# Fitting a nanobody to a Burkholderia DNA-binding protein

A glutamate, carrying its negative charge in a loop between helices, was the most distinctive residue of this site on a DNA-binding protein from Burkholderia. Around it lay small alanines, hydrophobic side chains and long, flexible lysines. All structures and binding effects described here were predicted by computation, and none was measured.

Target sequence: MCAMAYAEFQQELKKAQLTAREFARLIKMNESSITNYSSKGTVPSHLAVIAKLIGTMAAHEIDFRRVIRQMRIEPKRPRGGGTFPAVEKTRSETTRDDES

Starting nanobody: QVQLVESGGGVVQPGRSLRLSCAASGFTFNAVYVGWYRQAPGKQRELVASIYIYIGEINYADSVKGRFTISRDNSKNTMYLQMNSLKPEDTAVYYCATRLWDEDGYSEYWGQGTQVTVSS

In silico complex, binder last:
């Protein structure tokens, strides 16, 4: 069983600067359902996986919003022209191109 | 609105120490990356030290390894650079930078810089 404590779920979202309500909106989930899991103290395993993946992407500077939006909004967009930015040797588009 | 303010710079003799501080305001302490950079006159800005907060990766420029230490205080939303055994070559304006997720995506913020001058 891979249930996640609600506090751990919140910690993963914190890496991405997401509230639980913003997380629900991002994955097209009913926002009031998040309130139910807060009261229960755990989140189901499928939400735990999603939160863990989002938190991990955020920690590695991967644009998780763009990845998720492309899955839901633009199913026919060419992947080569609109794929999410991969982890590059530069850490963000606003970073100066230093040799760090 | 995110603001970073560096402090602790000054004029010191070679071999002495300084501790730079970077106080952040206008955002939560959920930064993904914090770093110190420096720029000497006529030179390109270079990375001095950095922390990827959640990964735990810390990096130093070769020129400062063993002499400088980056750290942070979670309770004060403040990053530090302890600079020991200072050399004239360390003379530069030092900048702190942070990266974090916000409503506009992944954003990078810079302070205004603090001057460090190492001379006899």
């Amino acid at each position: 069983m891979c249930a996640m404590a609600y506090a751990e779920f919140q910690q993963e979202l914190k890496k991405a600067q997401l509230t639980a309500r913003e997380f629900a909106r991002l994955i097209k989930m009913n926002e009031s359902s998040i309130t139910n899991y807060s009261s229960k103290g755990t989140v189901p395993s499928h939400l735990a996986v999603i939160a863990k993946l989002i938190g991990t992407m955020a920690a590695h500077e991967i644009d998780f919003r763009r990845v998720i939006r492309q899955m839901r909004i633009e199913p026919k967009r060419p992947r080569g022209g609109g794929t999410f930015p991969a982890v590059e040797k530069t850490r963000s588009e606003t970073t100066r191109d230093d040799e760090s | 609105q995110v603001q970073l303010v560096e402090s602790g710079g000054g004029v010191v003799q070679p071999g002495r120490s300084l501790r730079l501080s970077c106080a952040a305001s206008g955002f939560t302490f959920n930064a993904v990356y914090v770093g110190w950079y420096r720029q000497a006159p006529g030179k390109q800005r270079e990375l001095v030290a950095s922390i990827y907060i959640y990964i735990g990766e810390i990096n130093y420029a070769d020129s400062v390894k063993g002499r400088f230490t980056i750290s942070r205080d979670n309770s004060k939303n403040t990053m530090y650079l302890q600079m020991n055994s200072l050399k004239p070559e360390d003379t530069a304006v030092y900048y702190c930078a942070t990266r974090l997720w916000d409503e506009d995506g992944y954003s990078e913020y810079w302070g205004q810089g603090t001057q460090v001058t190492v001379s006899s």

Residues are numbered sequentially along each chain, without an antibody numbering scheme. In the starting model, the target's Glu61 formed a salt bridge with binder Arg99 and hydrogen bonds with binder Tyr52 and Tyr106. Nearby, Trp101 of the binder's CDR3 loop lay between target Ala16, Gln17, Ala58 and the stretch from Glu61 to Phe64. In CDR1, Asn30 met target Lys14 and Gln17, and Val32 met Ala59. In CDR2, Tyr54 rested on target Lys15, and Ile55 on Ala59 and His60.

Each variant was built from the current lead, initially this design, and compared with it.

## 1. V32L

V32L was expected to weaken binding greatly. Binder Val32 had rested against target Ala59, but with leucine no reliable complex emerged. Leucine is longer and branches farther from the backbone, so valine's shape may have mattered more than hydrophobicity alone. The mutation was dropped.

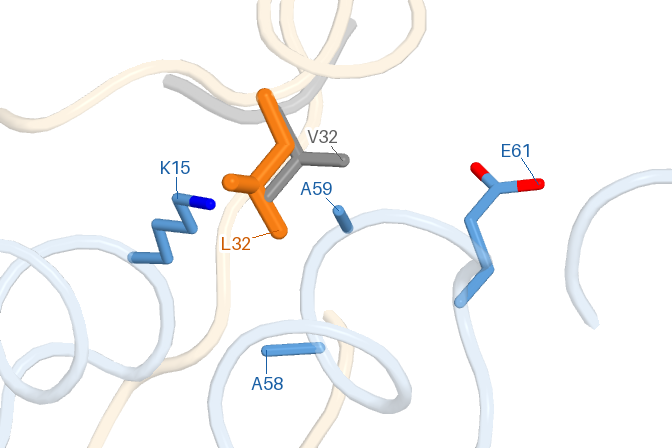
V32L laid onto the earlier pose, with the old side chain gray, the new one orange, and target Lys15, Ala58, Ala59 and Glu61 blue. Throughout, dashed lines are the polar contacts of just the one model drawn; the description keeps to bonds found in a majority of the models.

## 2. V32A/W101Y

When V32A/W101Y was applied, predicted binding fell sharply. Alanine shortened the side chain facing target Ala59, while tyrosine replaced the broad indole that had hydrogen-bonded to the backbone of target Ala58. The binder could not be placed with confidence, and this pair alone could not show which mutation was responsible. Neither was kept.

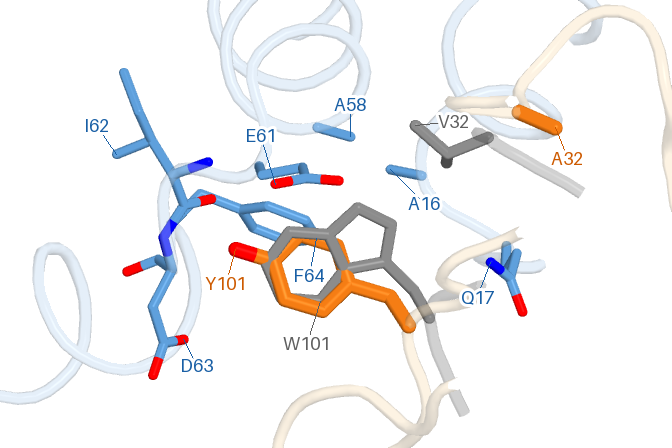
V32A/W101Y with target Ala16, Gln17, Ala58 and Glu61 through Phe64.

## 3. Y33F/W101Y

The binder with Y33F/W101Y was predicted to be a far weaker hit than the current lead and was set aside. Tyr33 in CDR1, which lost its hydroxyl, had only grazed target Glu61, whereas binder Trp101 had packed extensively. That made the smaller ring at position 101 the likelier cause, although there was no dependable pose to inspect.

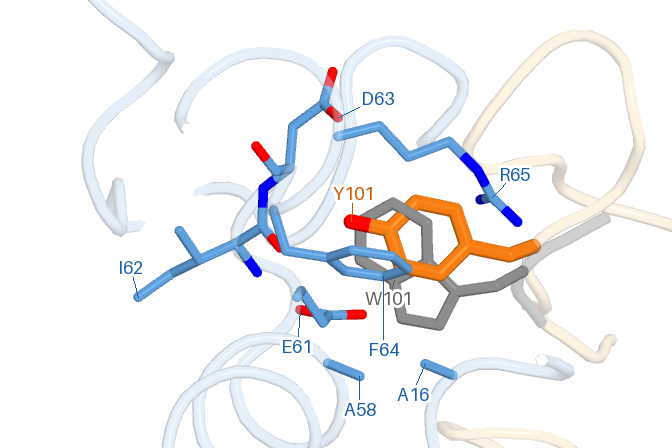
W101Y laid onto the earlier pose, beside target Ala16, Ala58 and Glu61 through Arg65.

## 4. F29A/W101Y

The F29A/W101Y variant was modelled to bind far less tightly than the current lead, which stayed in place. Phe29 in CDR1 had only brushed target Lys14, though a phenylalanine here often supports the loop from within. The binding arrangement was again uncertain. Suspicion grew around the shared W101Y, but it had always come with another mutation.

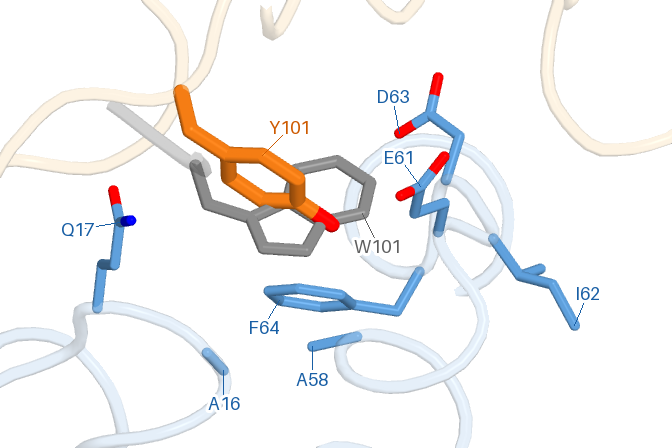
W101Y among target Ala16, Gln17, Ala58 and Glu61 through Phe64.

## 5. V32A

V32A alone was expected to weaken binding severely and was discarded. Trimming the side chain that had touched target Ala59 was enough to leave the binder without a convincing placement. The loss in variant 2 therefore could not be taken as evidence against W101Y.

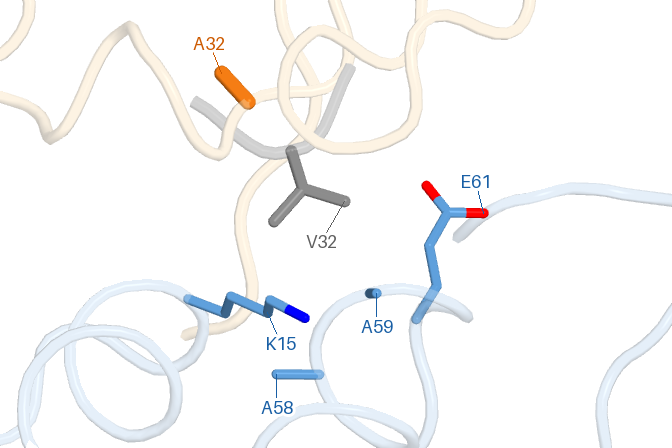
V32A laid onto the earlier pose, near target Lys15, Ala58, Ala59 and Glu61.

## 6. T28Y/Y106L

With T28Y/Y106L applied, predicted binding rose greatly. Thr28 in CDR1 had made no lasting target contact, and tyrosine just reached Gln17. In CDR3, Leu106 still packed against target Glu61 but gave up tyrosine's hydrogen bond. Elsewhere, the backbone of binder Asp102 gained a hydrogen bond to target Arg65, while binder Val32 lost its contact with Ala59.

The loops may have settled differently, though neither mutation could be credited separately. Both were carried forward in the new lead.

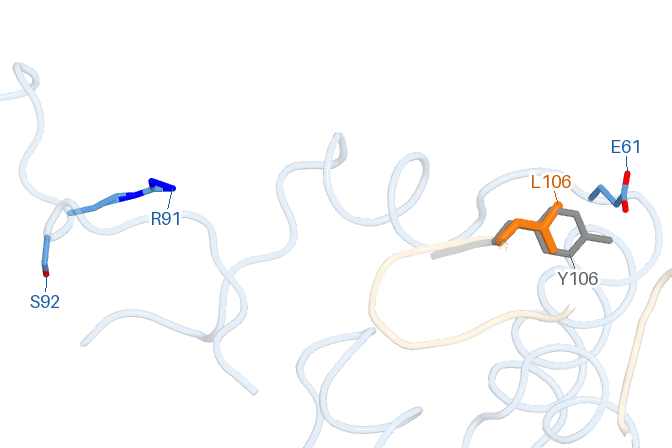
Y106L with target Glu61, Arg91 and Ser92.

## 7. D102T

The binder with D102T was a stronger predicted hit and became the current lead. This CDR3 residue bonded to target Arg65 through its backbone both before and after, so the contacts did not explain the gain. Threonine's branched side chain may have favored a suitable loop shape.

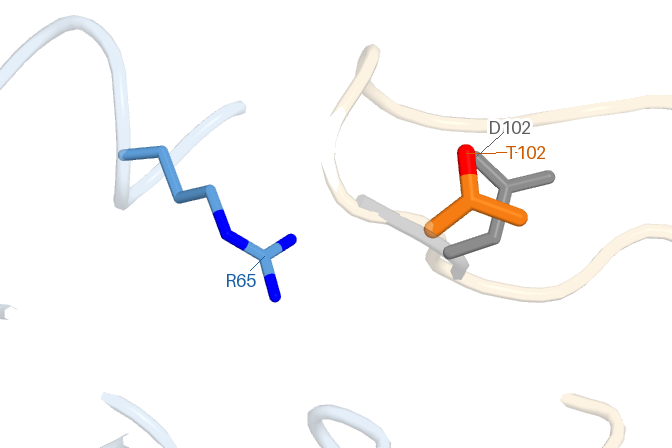
D102T beside target Arg65.

## 8. W101Y/E103G

The W101Y/E103G variant was predicted to bind much less tightly than the current lead. Binder Glu103 had sat near target Glu22, so glycine might have relieved repulsion, but it could also have loosened CDR3. Binder Trp101 had supplied broad packing and hydrogen bonds to target Gln17 and Ala58. No trustworthy complex remained to separate these effects, and both mutations were dropped.

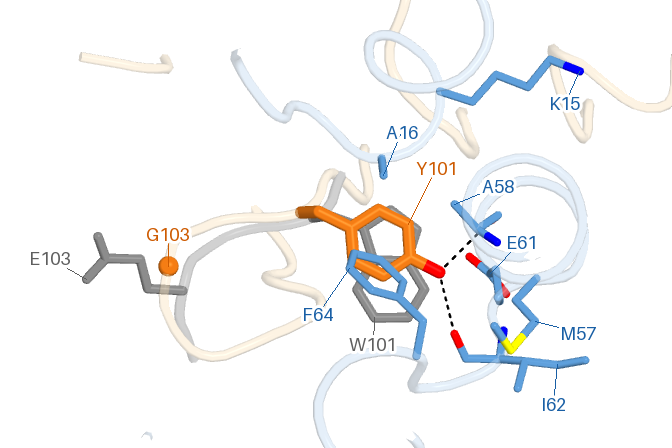
W101Y/E103G with target Lys15, Ala16, Met57, Ala58, Glu61, Ile62 and Phe64.

## 9. R99V

R99V was expected to weaken binding greatly. Arg99 in CDR3 had formed the salt bridge with target Glu61, and valine offered neither the reach nor the charge to replace it. The binder found no clear pose, plausibly for that reason, and arginine stayed.

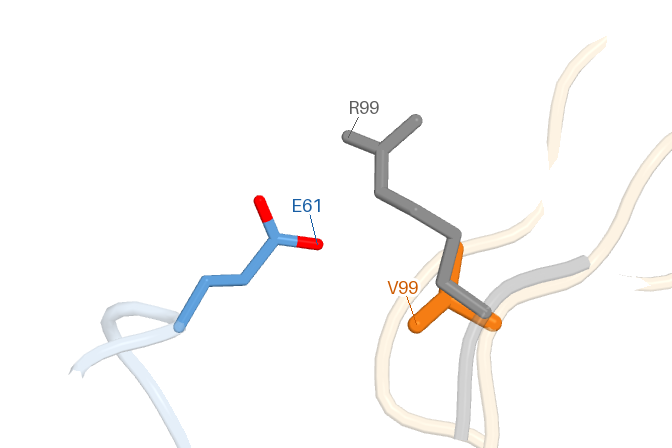
R99V laid onto the earlier pose, facing target Glu61.

## 10. R99Y

When R99Y was applied, computed binding dropped steeply. Tyrosine is large and can donate a hydrogen bond, yet it too gave no reliable placement. Together with the valine result, this suggested that target Glu61 needed a positive partner here. The current lead was unchanged.

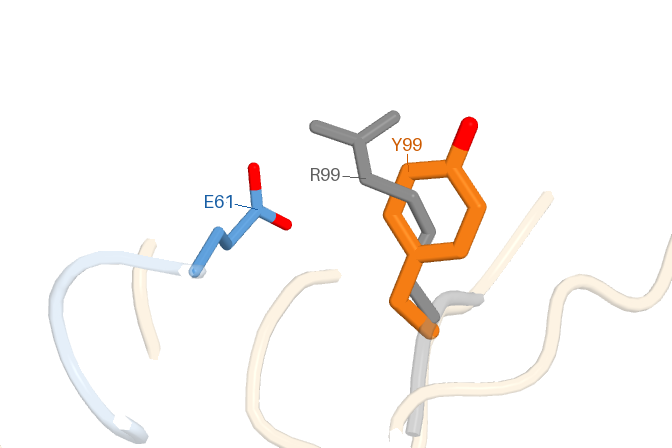
R99Y laid onto the earlier pose, facing target Glu61.

## 11. Y54N

The binder with Y54N was modelled as a far weaker hit and was not kept. Asn54 in CDR2 still touched target Lys15, as tyrosine had. An aromatic ring can lie along lysine's hydrocarbon chain and interact with its charge, so the small amide probably made a poorer version of the same contact.

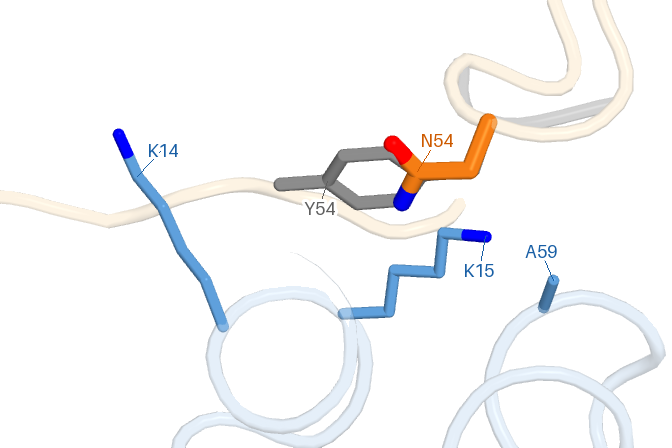
Y54N near target Lys14, Lys15 and Ala59.

## 12. Y54Q

The Y54Q variant was predicted to bind less tightly than the current lead. Glutamine kept the contact with target Lys15 and also reached Ala59. Its extra length may explain why it fared less badly than asparagine, but neither amide matched the ring, and Tyr54 remained.

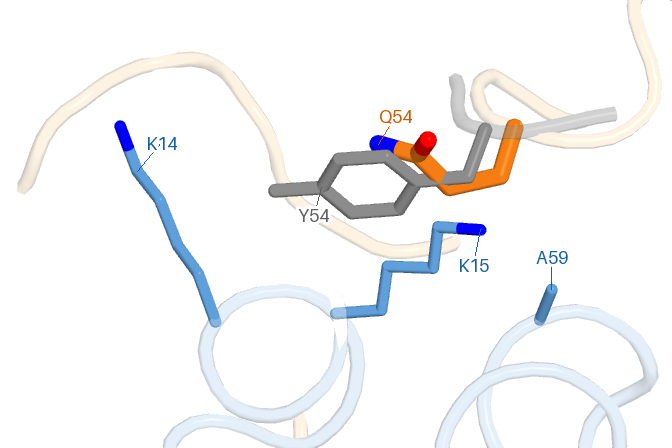
Y54Q near target Lys14, Lys15 and Ala59.

## 13. F29R/L106Y

F29R/L106Y was expected to weaken binding and was left behind. Binder position 29 had no persistent target contact with either side chain. Tyr106 restored its hydrogen bond to target Glu61, and binder Asn30 gained one to Gln17, so added hydrogen bonds did not guarantee improvement. Arginine may have disturbed CDR1, or leucine may have suited position 106 better.

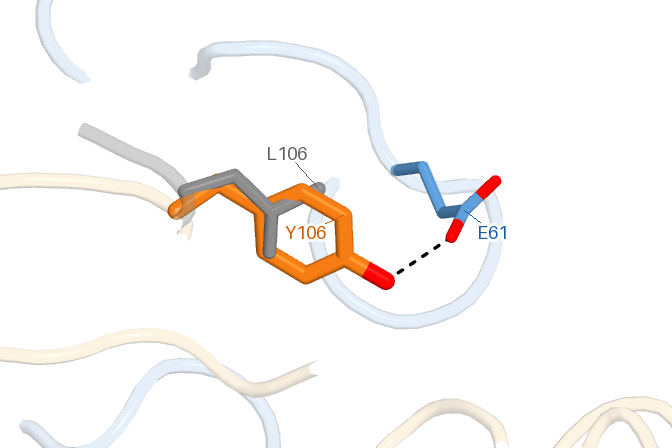
L106Y beside target Glu61.

## 14. V32Y

With V32Y applied, predicted binding went down. In the current lead, Val32 again touched target Ala59, and tyrosine extended that contact to Ala58 and Glu61. The wider footprint did not account for the loss. Since leucine and alanine had also fared worse, compact, branched valine may have best supported the shape of CDR1. It was retained.

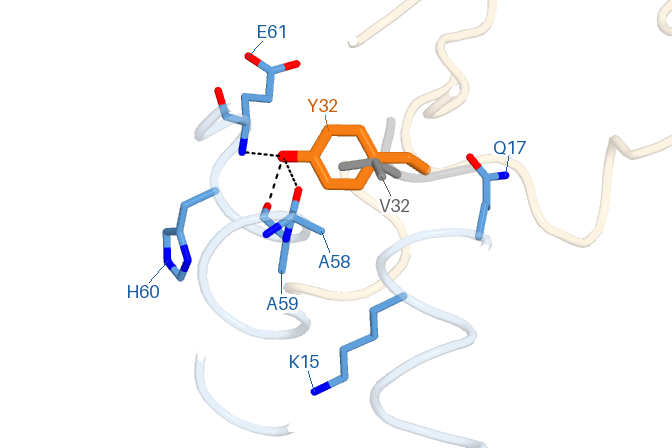
V32Y with target Lys15, Gln17 and Ala58 through Glu61.

## 15. Y54L/T102V

The binder with Y54L/T102V was a much weaker predicted hit, with no well-defined pose, and was discarded. Leucine removed the ring resting on target Lys15. Valine removed threonine's hydroxyl but could in principle have kept the backbone bond to target Arg65. The earlier results at position 54 pointed toward Y54L, without clearing T102V.

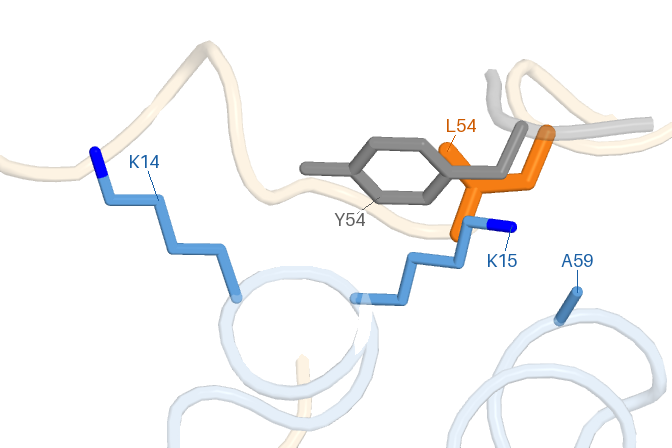
Y54L near target Lys14, Lys15 and Ala59.

## 16. L100G

The L100G variant was predicted to bind more tightly than the current lead and replaced it. Leu100 in CDR3 had only skimmed target Gln17, and glycine made no stable contact, so direct interactions offered no explanation. Glycine's backbone freedom may have helped its neighbors, Arg99 and Trp101, sit with less strain.

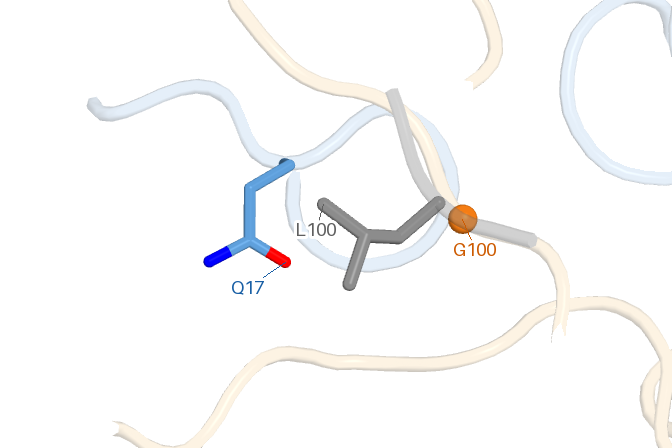
L100G beside target Gln17.

## The final design

The best design overall carried T28Y/L100G/D102T/Y106L. It ranked far above the start in predicted binding, and its interface was modelled with confidence.

Final sequence: QVQLVESGGGVVQPGRSLRLSCAASGFYFNAVYVGWYRQAPGKQRELVASIYIYIGEINYADSVKGRFTISRDNSKNTMYLQMNSLKPEDTAVYYCATRGWTEDGLSEYWGQGTQVTVSS

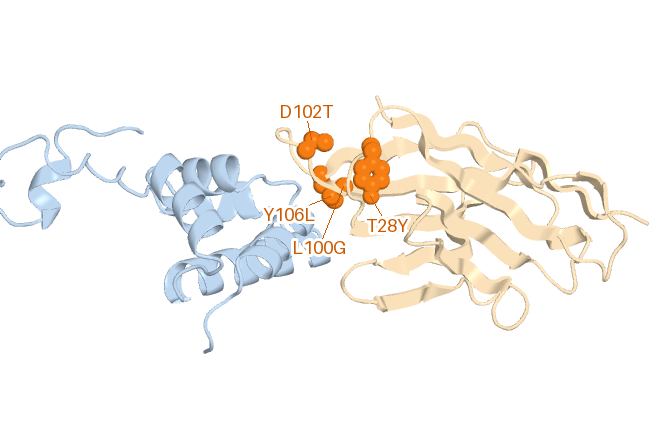
The whole final complex, with the target pale blue, the binder pale orange and the side chains that differ from the start as orange spheres.

## What this target wanted from a binder

The predictions favored an interface centered on CDR3. Arg99 supplied a long, positive partner for target Glu61, against which binder Tyr52 and Leu106 also packed. Trp101 spread its indole across target Ala16, Ala58 and Glu61 through Phe64, and hydrogen-bonded to the Ala58 backbone. Glycine was preferred over leucine at position 100, and threonine over aspartate at 102, where the backbone bonded to target Arg65.

Around this core, the models favored an aromatic ring at binder position 54 against target Lys15, and valine at 32, although it was not among the final design's main contacts. Binder Asn30 hydrogen-bonded to target Lys14 and Gln17, and hydrophobic Ile55 covered target Ala59 and His60, but neither was varied.

The predictions argued against removing the charge at 99, replacing the ring at 54, or shrinking or enlarging Val32. Every variant containing W101Y also fared far worse, though that mutation was never tried alone. Extra contacts were an unreliable guide, and the predicted gains came with Arg99, Trp101 and Tyr54 left intact.